The target, a glutamate racemase from Bacillaceae: MRQAIGVIDSGVGGLTVARELMRQLPNEQLIYLGDTKRCPYGPRSKEEVVAFTWQMVNHLLEKNIKLLVVACNTATAFTLEQLQQQLDIPVIGVIQPGARAAIKVSKNKRIGVIGTEGTISSEAYTKALHYIDKSIVVKGLACPAFVPMVEDGILEGEVAEETVKNSLHPLKVNNGIDTLILGCTHYPLIRHLIQKEMGLNIQVICSGEETAREVSLILAYQDLTYQGEEKPNHEFYSTGDLDKFERVANVWFEEPIQYLKPVIID

The starting nanobody: EVQLVESGGGVVQPGGSLRLSCAASGFTFSDYAMYWYRQAAGIERELIATIGISGTAYYVDSVKGRFTISRDNSENTMYLQMNSLRAEDTGLYYCARFRGLLRRTKYWGQGTLVTVSS

In silico complex, binder last:
């Protein structure tokens, strides 16, 4: 089925999810919409986030998508259930796949979650984990140094290693976790440093990677997989500054994105 | 096509100075962190200095205080000013850039040789 997978995000952070989808599903077409004009969604009211999310969804539905990925943590938290109830296509957010994967691999039910200060204080991953199994002990830790370091391109070397070591220290003392969720779209870029610091016995879960894995399973299970031989022509849309969007995408991907257009959805 | 070309290597006495350059082409230079590595004979390449997209510089302990990394985005060039050179600084110096931030492989230059000997 040639229909595209729709991906929505409040900004550029969802590009790590889109890249992972491309990596795991090289024959599937993506249509990505980032509401960069109105980001960030985190400080906005629930009413605004729900309204903005529906504007993005309605635009992508006009593109005849077969599956919707909600890459934005805030939009997932406020809108995912409603979208799943009202849409006739499968809808997947980024938090639940990470939570499900962590529960599946954890043997002692002690699960760490790292993220931005906003993500950790929102308790979104804690809620997702406890929705599945209330006996899970969740250890949240904000790592505010990671996003600036990644955005500066510092992914190797003693400074990067020391930053990760210092930030993760609270999780290494007195917690007994056996699983760690990377609850930020930037953290996969330093997964190797995180894994090295936590040791081989800690199962590291990337929510974007797990989201793409679940999309793959859903496509197969519902007979939605593209079976043809045509290469996908991915489409990217931004409500805000196209030059900034293109720069981030080109830096994060190895190849330039080929189709980027402005869009008005409000 | 991404290209990185190092220059400025040569023979220098201990305590001397050299300035290395890395000329970049085929990409938007200002969007990437840039890296200097060195390789002594029989040893794996080691990272010695990094300059972030912001221009913030980072060094390993063995060169800190002696080497200065810098970039000129208008000239698409990164520099390494090496002062107080020691015999152990002898080696092939490479500049590097990640191919993409989602992958750990790099583009490399061909290297420029620095020899510190009396």
């Amino acid at each position: 089925m040639r229909q595209a997978i729709g991906v929505i995000d409040s900004g550029v952070g969802g590009l790590t999810v889109a890249r992972e989808l491309m990596r795991q599903l090289p024959n599937e077409q993506l249509i990505y919409l980032g509401d960069t004009k109105r980001c960030p969604y985190g400080p906005r009211s629930k009413e605004e986030v729900v309204a903005f999310t529906w504007q993005m969804v309605n635009h992508l539905l006009e593109k005849n998508i077969k599956l919707l990925v909600v890459a934005c943590n805030t939009a997932t938290a406020f809108t995912l259930e409603q979208l799943q109830q009202q849409l006739d296509i499968p809808v997947i957010g980024v938090i639940q796949p990470g939570a499900r994967a962590a529960i599946k691999v954890s043997k002692n039910k002690r699960i760490g979650v790292i993220g931005t200060e906003g993500t950790i204080s929102s308790e979104a991953y804690t809620k997702a984990l406890h929705y599945i199994d209330k006996s899970i002990v969740v250890k949240g830790l904000a790592c505010p140094a990671f996003v600036p370091m990644v955005e500066d391109g510092i992914l190797e070397g003693e400074v990067a290693e020391e930053t990760v070591k210092n930030s993760l220290h609270p999780l290494k003392v007195n917690n007994g976790i056996d699983t760690l969720i990377l609850g930020c779209t930037h953290y996969p870029l330093i997964r190797h440093l995180i894994q090295k610091e936590m040791g081989l016995n800690i199962q590291v879960i990337c929510s974007g990677e797990e989201t793409a894995r679940e999309v793959s399973l859903i496509l197969a299970y519902q007979d939605l997989t593209y079976q043809g031989e045509e290469k996908p022509n991915h489409e990217f849309y931004s409500t805000g500054d196209l030059d900034k969007f293109e720069r981030v995408a080109n830096v994060w991907f190895e190849e330039p994105i080929q189709y980027l257009k402005p869009v008005i959805i409000d | 096509e991404v290209q990185l070309v190092e220059s400025g290597g040569g023979v220098v006495q201990p305590g001397g100075s050299l300035r290395l350059s890395c000329a970049a082409s085929g990409f938007t230079f200002s969007d990437y962190a840039m890296y200097w590595y060195r390789q002594a004979a029989g040893i794996e390449r080691e990272l010695i200095a990094t300059i972030g997209i912001s221009g913030t510089a980072y060094y390993v302990d063995s060169v800190k205080g002696r080497f200065t990394i810098s970039r000129d985005n208008s000239e698409n060039t990164m520099y390494l000013q090496m002062n107080s050179l020691r015999a152990e600084d002898t080696g092939l110096y490479y500049c590097a850039r990640f191919r993409g931030l989602l992958r750990r492989t790099k583009y490399w230059g061909q290297g420029t040789l620095v020899t510190v000997s009396s």

The site centred on target residues Asp152 to Val159, a loop and its flanking helix ends, and on a second stretch from Val251 to Glu254. The nanobody's CDR2 hydrogen-bonded to Asp152, its Tyr37 and Lys106 engaged Glu156, and CDR3 lay against Leu155, Leu189 and Trp252.

Numbering is sequential along each chain, so residues above 118 are always the target's; lower numbers are the binder's unless marked otherwise. All structures and changes in binding described here were computed, not measured.

## Round 1

Y35R+I53V+Y58V replaced Tyr35, which hydrogen-bonded to the Gly153 and Leu155 backbone, Ile53, which held Asp152, and Tyr58, which rested on Ile154 and Val159. The variant came out far behind the start in the prediction. It had no reliable placement, leaving the responsible substitution unclear.

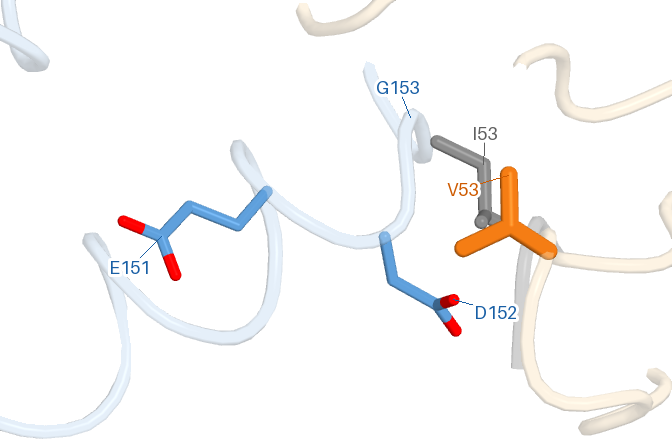
I53V overlaid on the earlier pose, with the old side chain gray, the new one orange, and target Glu151, Asp152 and Gly153 blue. Dashes in these pictures mark polar contacts in a single prediction; the discussion ignores those that don't recur across predictions.

## Round 2

A33Y+S54H enlarged Ala33, which sat against Gly153, and Ser54, a hydrogen-bond partner of Asp152. The prediction put this pair far behind. No convincing complex emerged, perhaps because rings crowded the close approach to the target loop.

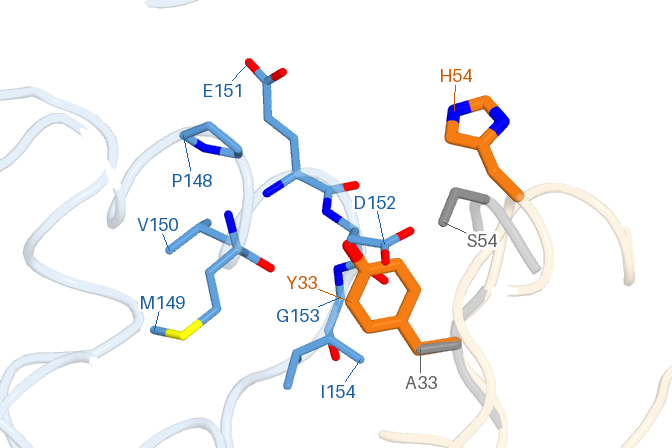
A33Y+S54H overlaid on the earlier pose beside target Asp152, Gly153 and Ile154.

## Round 3

A33D+Y35L+R104K changed Ala33 and Tyr35, both at Gly153, and Arg104, which leaned on His192. This came out far behind, without a dependable pose. A carboxylate at position 33 may have suited the acidic target loop poorly, though it was not tested alone.

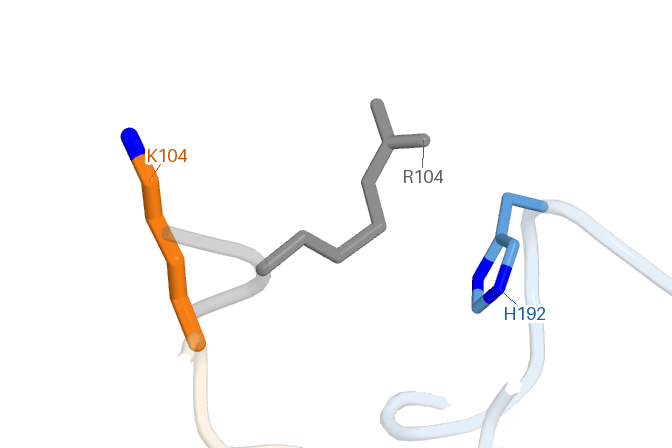
R104K overlaid on the earlier pose near target His192.

## Round 4

Y35L+F98Y+R103N altered Tyr35 at the loop backbone, Phe98 against Leu155 and Glu156, and Arg103, which paired with Glu254 but lay near the target's like-charged Arg19. It came out ahead in the prediction and became the working design.

Tyr98 kept the packing and added a hydrogen bond to Glu156, while Asn103 hydrogen-bonded to Glu254. Leu35 made no steady contact, so Tyr35's bonds were dispensable here. The new hydroxyl and relief of charge repulsion could both have helped.

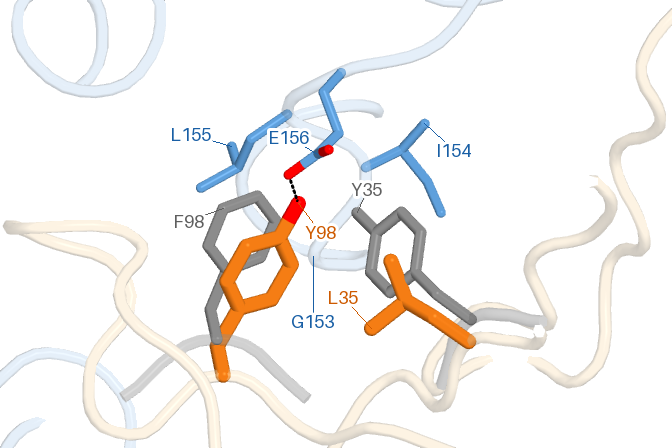
F98Y+Y35L beside target Gly153 to Glu156.

## Round 5

Y98L+N103R+R104L replaced Tyr98 at Leu155 and Glu156, Asn103 at Glu254, and Arg104 at Leu155 and His192. The result fell far behind the working design.

Arg103 regained its salt bridge, but Leu98 lost Glu156, Leu104 lost Leu155, and Leu101's backbone bond to Val251 disappeared. CDR3 seems to have loosened as a whole.

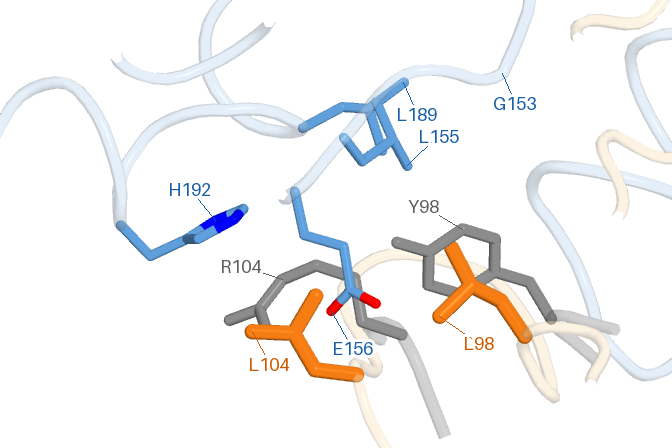
Y98L+R104L with target Leu155, Glu156 and His192.

## Round 6

L101F+L102Y put rings in place of two leucines that covered the patch around Leu189 and Trp252 and bonded to the target backbone. The pair came out ahead in the prediction and was carried forward.

Both kept their backbone bonds. Phe101 lay against Gly153, Leu155, Val251 and Trp252, and Tyr102 hydrogen-bonded to target Glu20, although Asn103 lost its bond to Glu254. Fuller packing or the new polar contact may explain the gain.

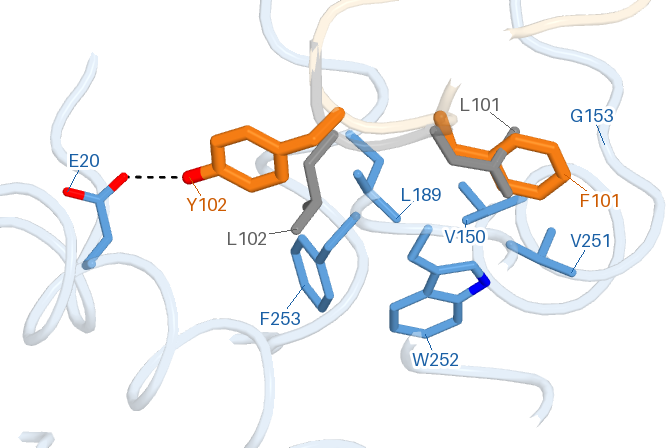
L101F+L102Y among target Glu20, Leu189, Val251 and Trp252.

## Round 7

Y32F+Y107F removed the hydroxyls from Tyr32, which touched Val251, and Tyr107, which grazed Glu254. In the prediction it came out behind. Phe32 still met Val251 and Phe107 had no steady partner, small changes that do not really explain the setback.

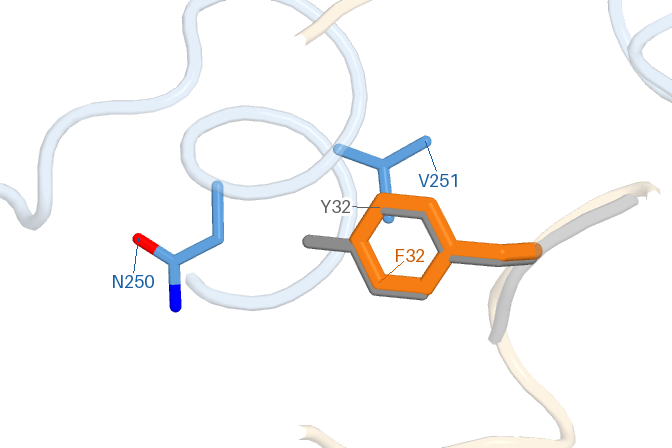
Y32F beside target Asn250 and Val251.

## Round 8

S54F+Y58F changed Ser54, bonded to Asp152, and Tyr58, lying on Ile154 and Val159. This variant landed far behind.

Phe58 preserved the packing, whereas Phe54 kept the backbone bond to Asp152 but lost the side-chain one. Covering a carboxylate with a nonpolar ring was a likely cost, despite new polar contacts from Thr56 and Arg104.

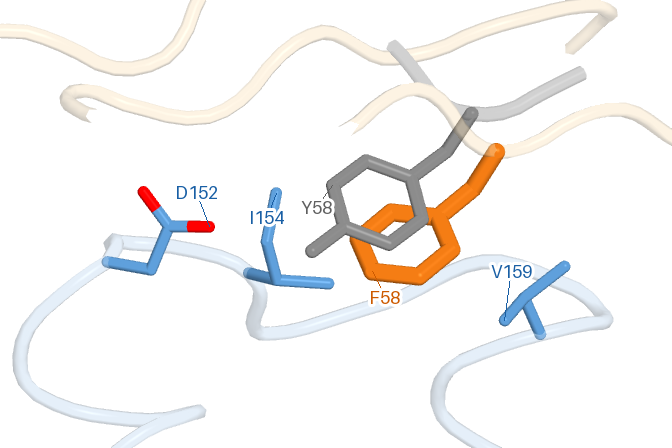
Y58F with target Asp152, Ile154 and Val159.

## Round 9

Y59S+Y102H replaced Tyr59, which only brushed Val159, and Tyr102, which contacted target Glu20, Leu189 and Phe253. The prediction placed it ahead, making it the working design.

His102 hydrogen-bonded to target Arg19 and held the Trp252 backbone through both its side chain and its main chain. Ser59 had no steady contact. The compact polar ring therefore looks the likelier contributor, though the substitutions were not separated.

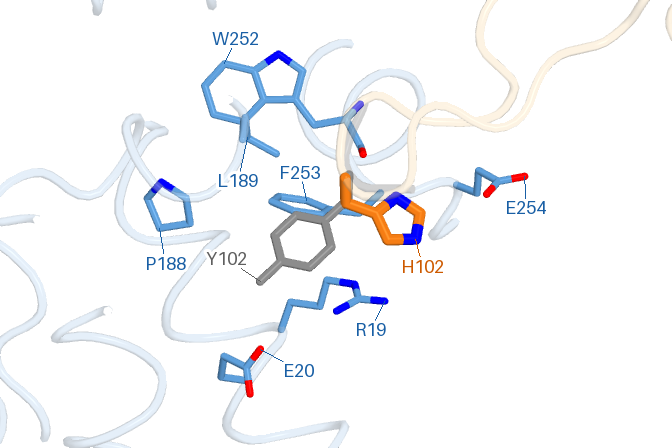
Y102H among target Arg19, Glu20 and Trp252 to Glu254.

## Round 10

T50W+Y58L+F101L changed Thr50, at the edge of Ile154, Tyr58 on Ile154 and Val159, and Phe101 between Leu155 and Trp252. It came out far behind and could not be placed with confidence. Tryptophan may have crowded the loop, or the leucines may have packed less well than the rings.

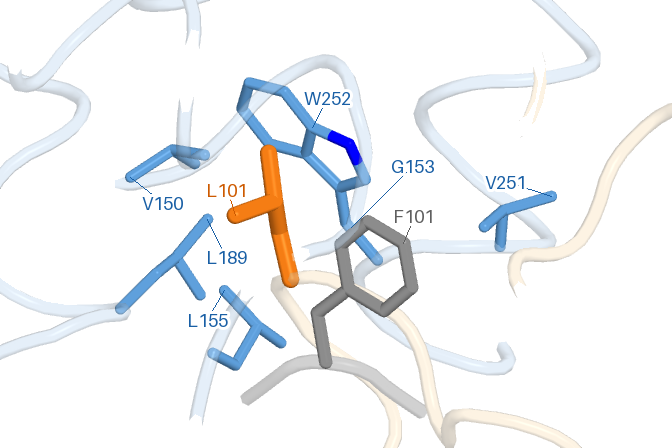
F101L overlaid on the earlier pose near target Leu155, Val251 and Trp252.

## Round 11

I53T+H102Y altered Ile53, packed against Asp152, and His102, bonded to target Arg19 and Trp252. The prediction left this pair far behind.

Thr53 traded packing for another hydrogen bond to Asp152. Tyr102 lost histidine's side-chain bonds without recovering target Glu20. That fits a preference for histidine, although losing isoleucine's packing may also have mattered.

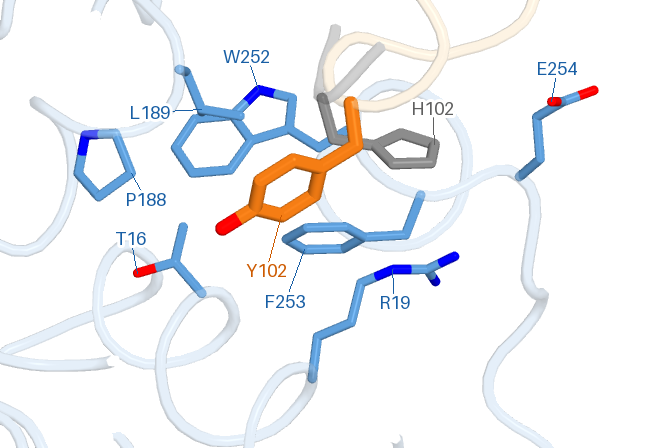
H102Y with target Arg19, Leu189, Trp252 and Phe253.

## Round 12

S54T+T56I changed two neighbours of Asp152: Ser54 hydrogen-bonded to it, and Thr56 just reached it. The variant came out far behind, with no trustworthy pose. Threonine retains a hydroxyl, so its extra methyl, or the nonpolar Ile56, may have been hard to accommodate.

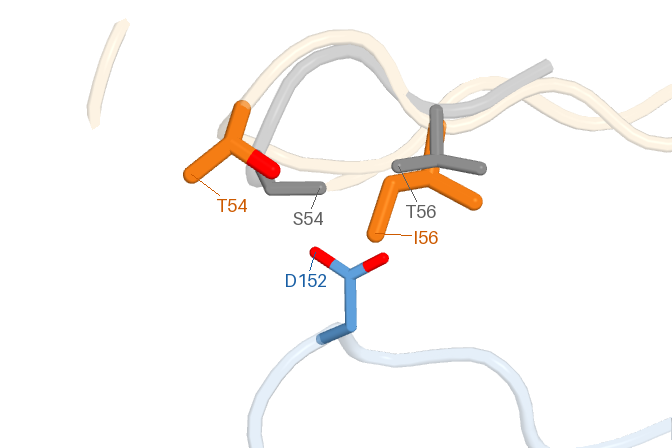
S54T+T56I overlaid on the earlier pose beside target Asp152.

## Round 13

G52D+Y58N+G100T replaced Tyr58 on Ile154 and Val159, along with Gly52, which skimmed Asp152 and Ile154, and Gly100, which skimmed Val251, Trp252 and Glu254. It finished far behind in the prediction, and its placement was uncertain. Possible causes include repulsion from Asp152, the missing ring, and crowding where the glycines had been.

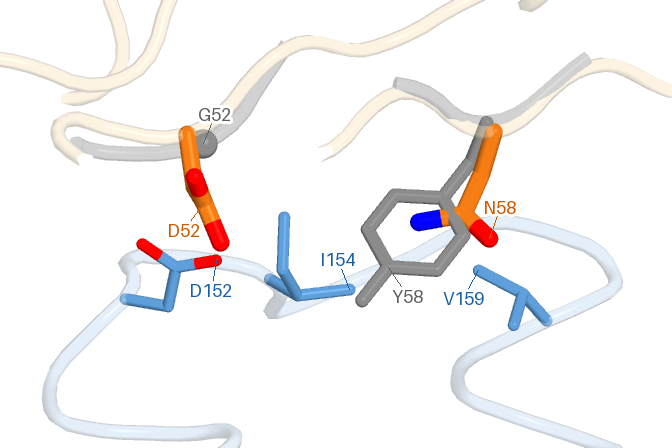
Y58N+G52D overlaid on the earlier pose near target Asp152, Ile154 and Val159.

## Round 14

T56N+Y98V changed Thr56, on the fringe of Asp152, and Tyr98, which engaged Leu155 and Glu156. Together they came out far behind. Asn56 gained a hydrogen bond to Asp152, but Val98 scarcely reached Glu156, suggesting that the lost tyrosine contacts outweighed the gain.

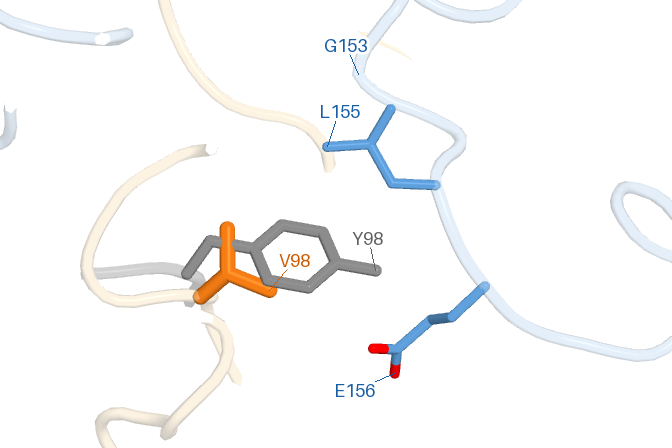
Y98V beside target Gly153, Leu155 and Glu156.

## Round 15

R104P+K106N removed Arg104, which touched Leu155 and by now hydrogen-bonded to His192, and Lys106, the salt-bridge partner of Glu156. The prediction put it far behind, with no reliable complex. Losing positive charge near an acidic loop could have hurt, as could proline's constraint on the backbone.

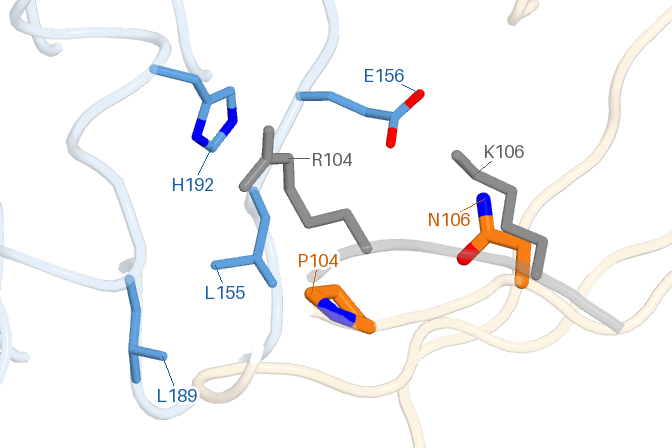
R104P+K106N overlaid on the earlier pose near target Leu155, Glu156 and His192.

## Round 16

Y98L+R104P replaced two residues touching Leu155, with Tyr98 also bonded to Glu156 and Arg104 to His192. This variant fell far behind and lacked a credible pose. As in round 5, both positions changed together, so their effects could not be separated.

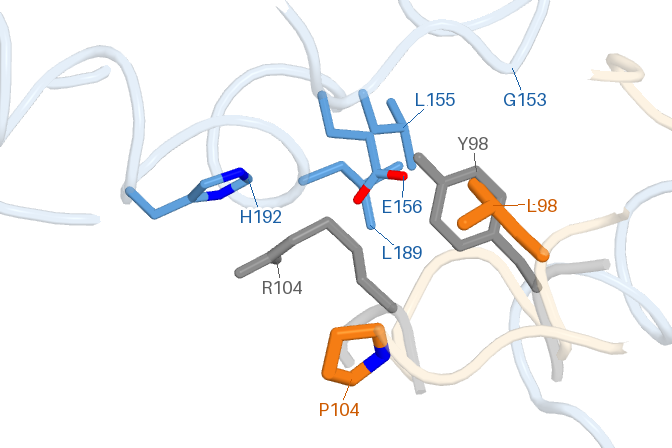
Y98L+R104P with target Leu155, Glu156 and His192.

## Round 17

Y98P+F101L changed Tyr98 at Leu155 and Glu156, and Phe101, which bridged the site's two stretches. It came out far behind in the prediction.

Pro98 made no steady contact. Leu101 touched Leu189 and Trp252 but lost Gly153, Leu155 and the backbone bond to Trp252. Leucine had made those contacts earlier alongside Tyr98, so proline was the likelier cause.

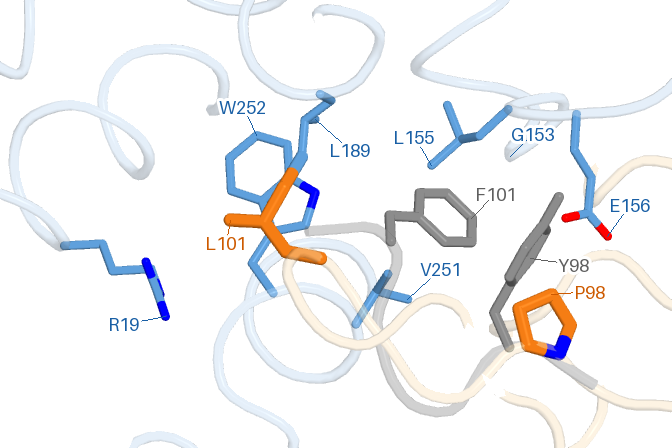
F101L+Y98P among target Leu155, Glu156, Leu189 and Trp252.

## The final design

The best design overall was that of round 9: EVQLVESGGGVVQPGGSLRLSCAASGFTFSDYAMLWYRQAAGIERELIATIGISGTAYSVDSVKGRFTISRDNSENTMYLQMNSLRAEDTGLYYCARYRGFHNRTKYWGQGTLVTVSS

It carried Y35L+Y59S+F98Y+L101F+L102H+R103N and came out far ahead of the start in the prediction, with a confidently modelled interface.

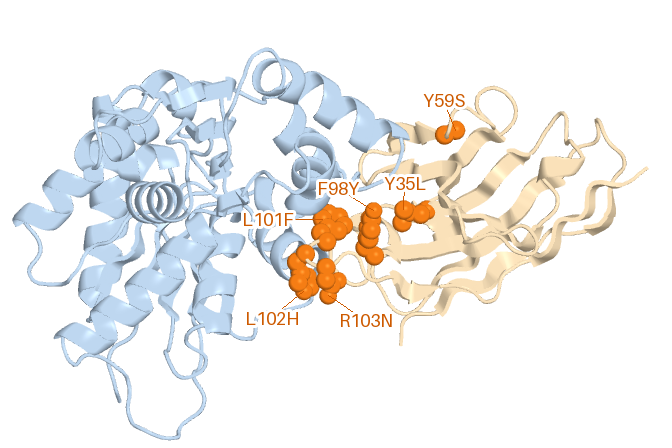
The final complex, with the target pale blue, the binder pale orange, and side chains that differ from the start as orange spheres.

## What the target wants

The predictions favored a CDR3 that spanned both stretches of the site. Tyrosine at 98 offered a ring for Leu155 and a hydroxyl for Glu156. Phenylalanine at 101 reached from Leu155 to Trp252, and histidine at 102 bonded to target Arg19, while both paired with the target backbone. Arg104 at His192, with Tyr37 and Lys106 at Glu156, completed that arrangement. Position 35 accepted leucine, and position 103 did not need its salt bridge.

In CDR2, the favored design kept Ile53 and a small polar Ser54 at Asp152, with Tyr58 over Ile154 and Val159.

The predictions argued against bulk or negative charge at the small residues 33, 52 and 54, nonaromatic residues at 58 and 98, and proline at 98 or 104. Every round combined substitutions, so these preferences remain inferences about individual positions.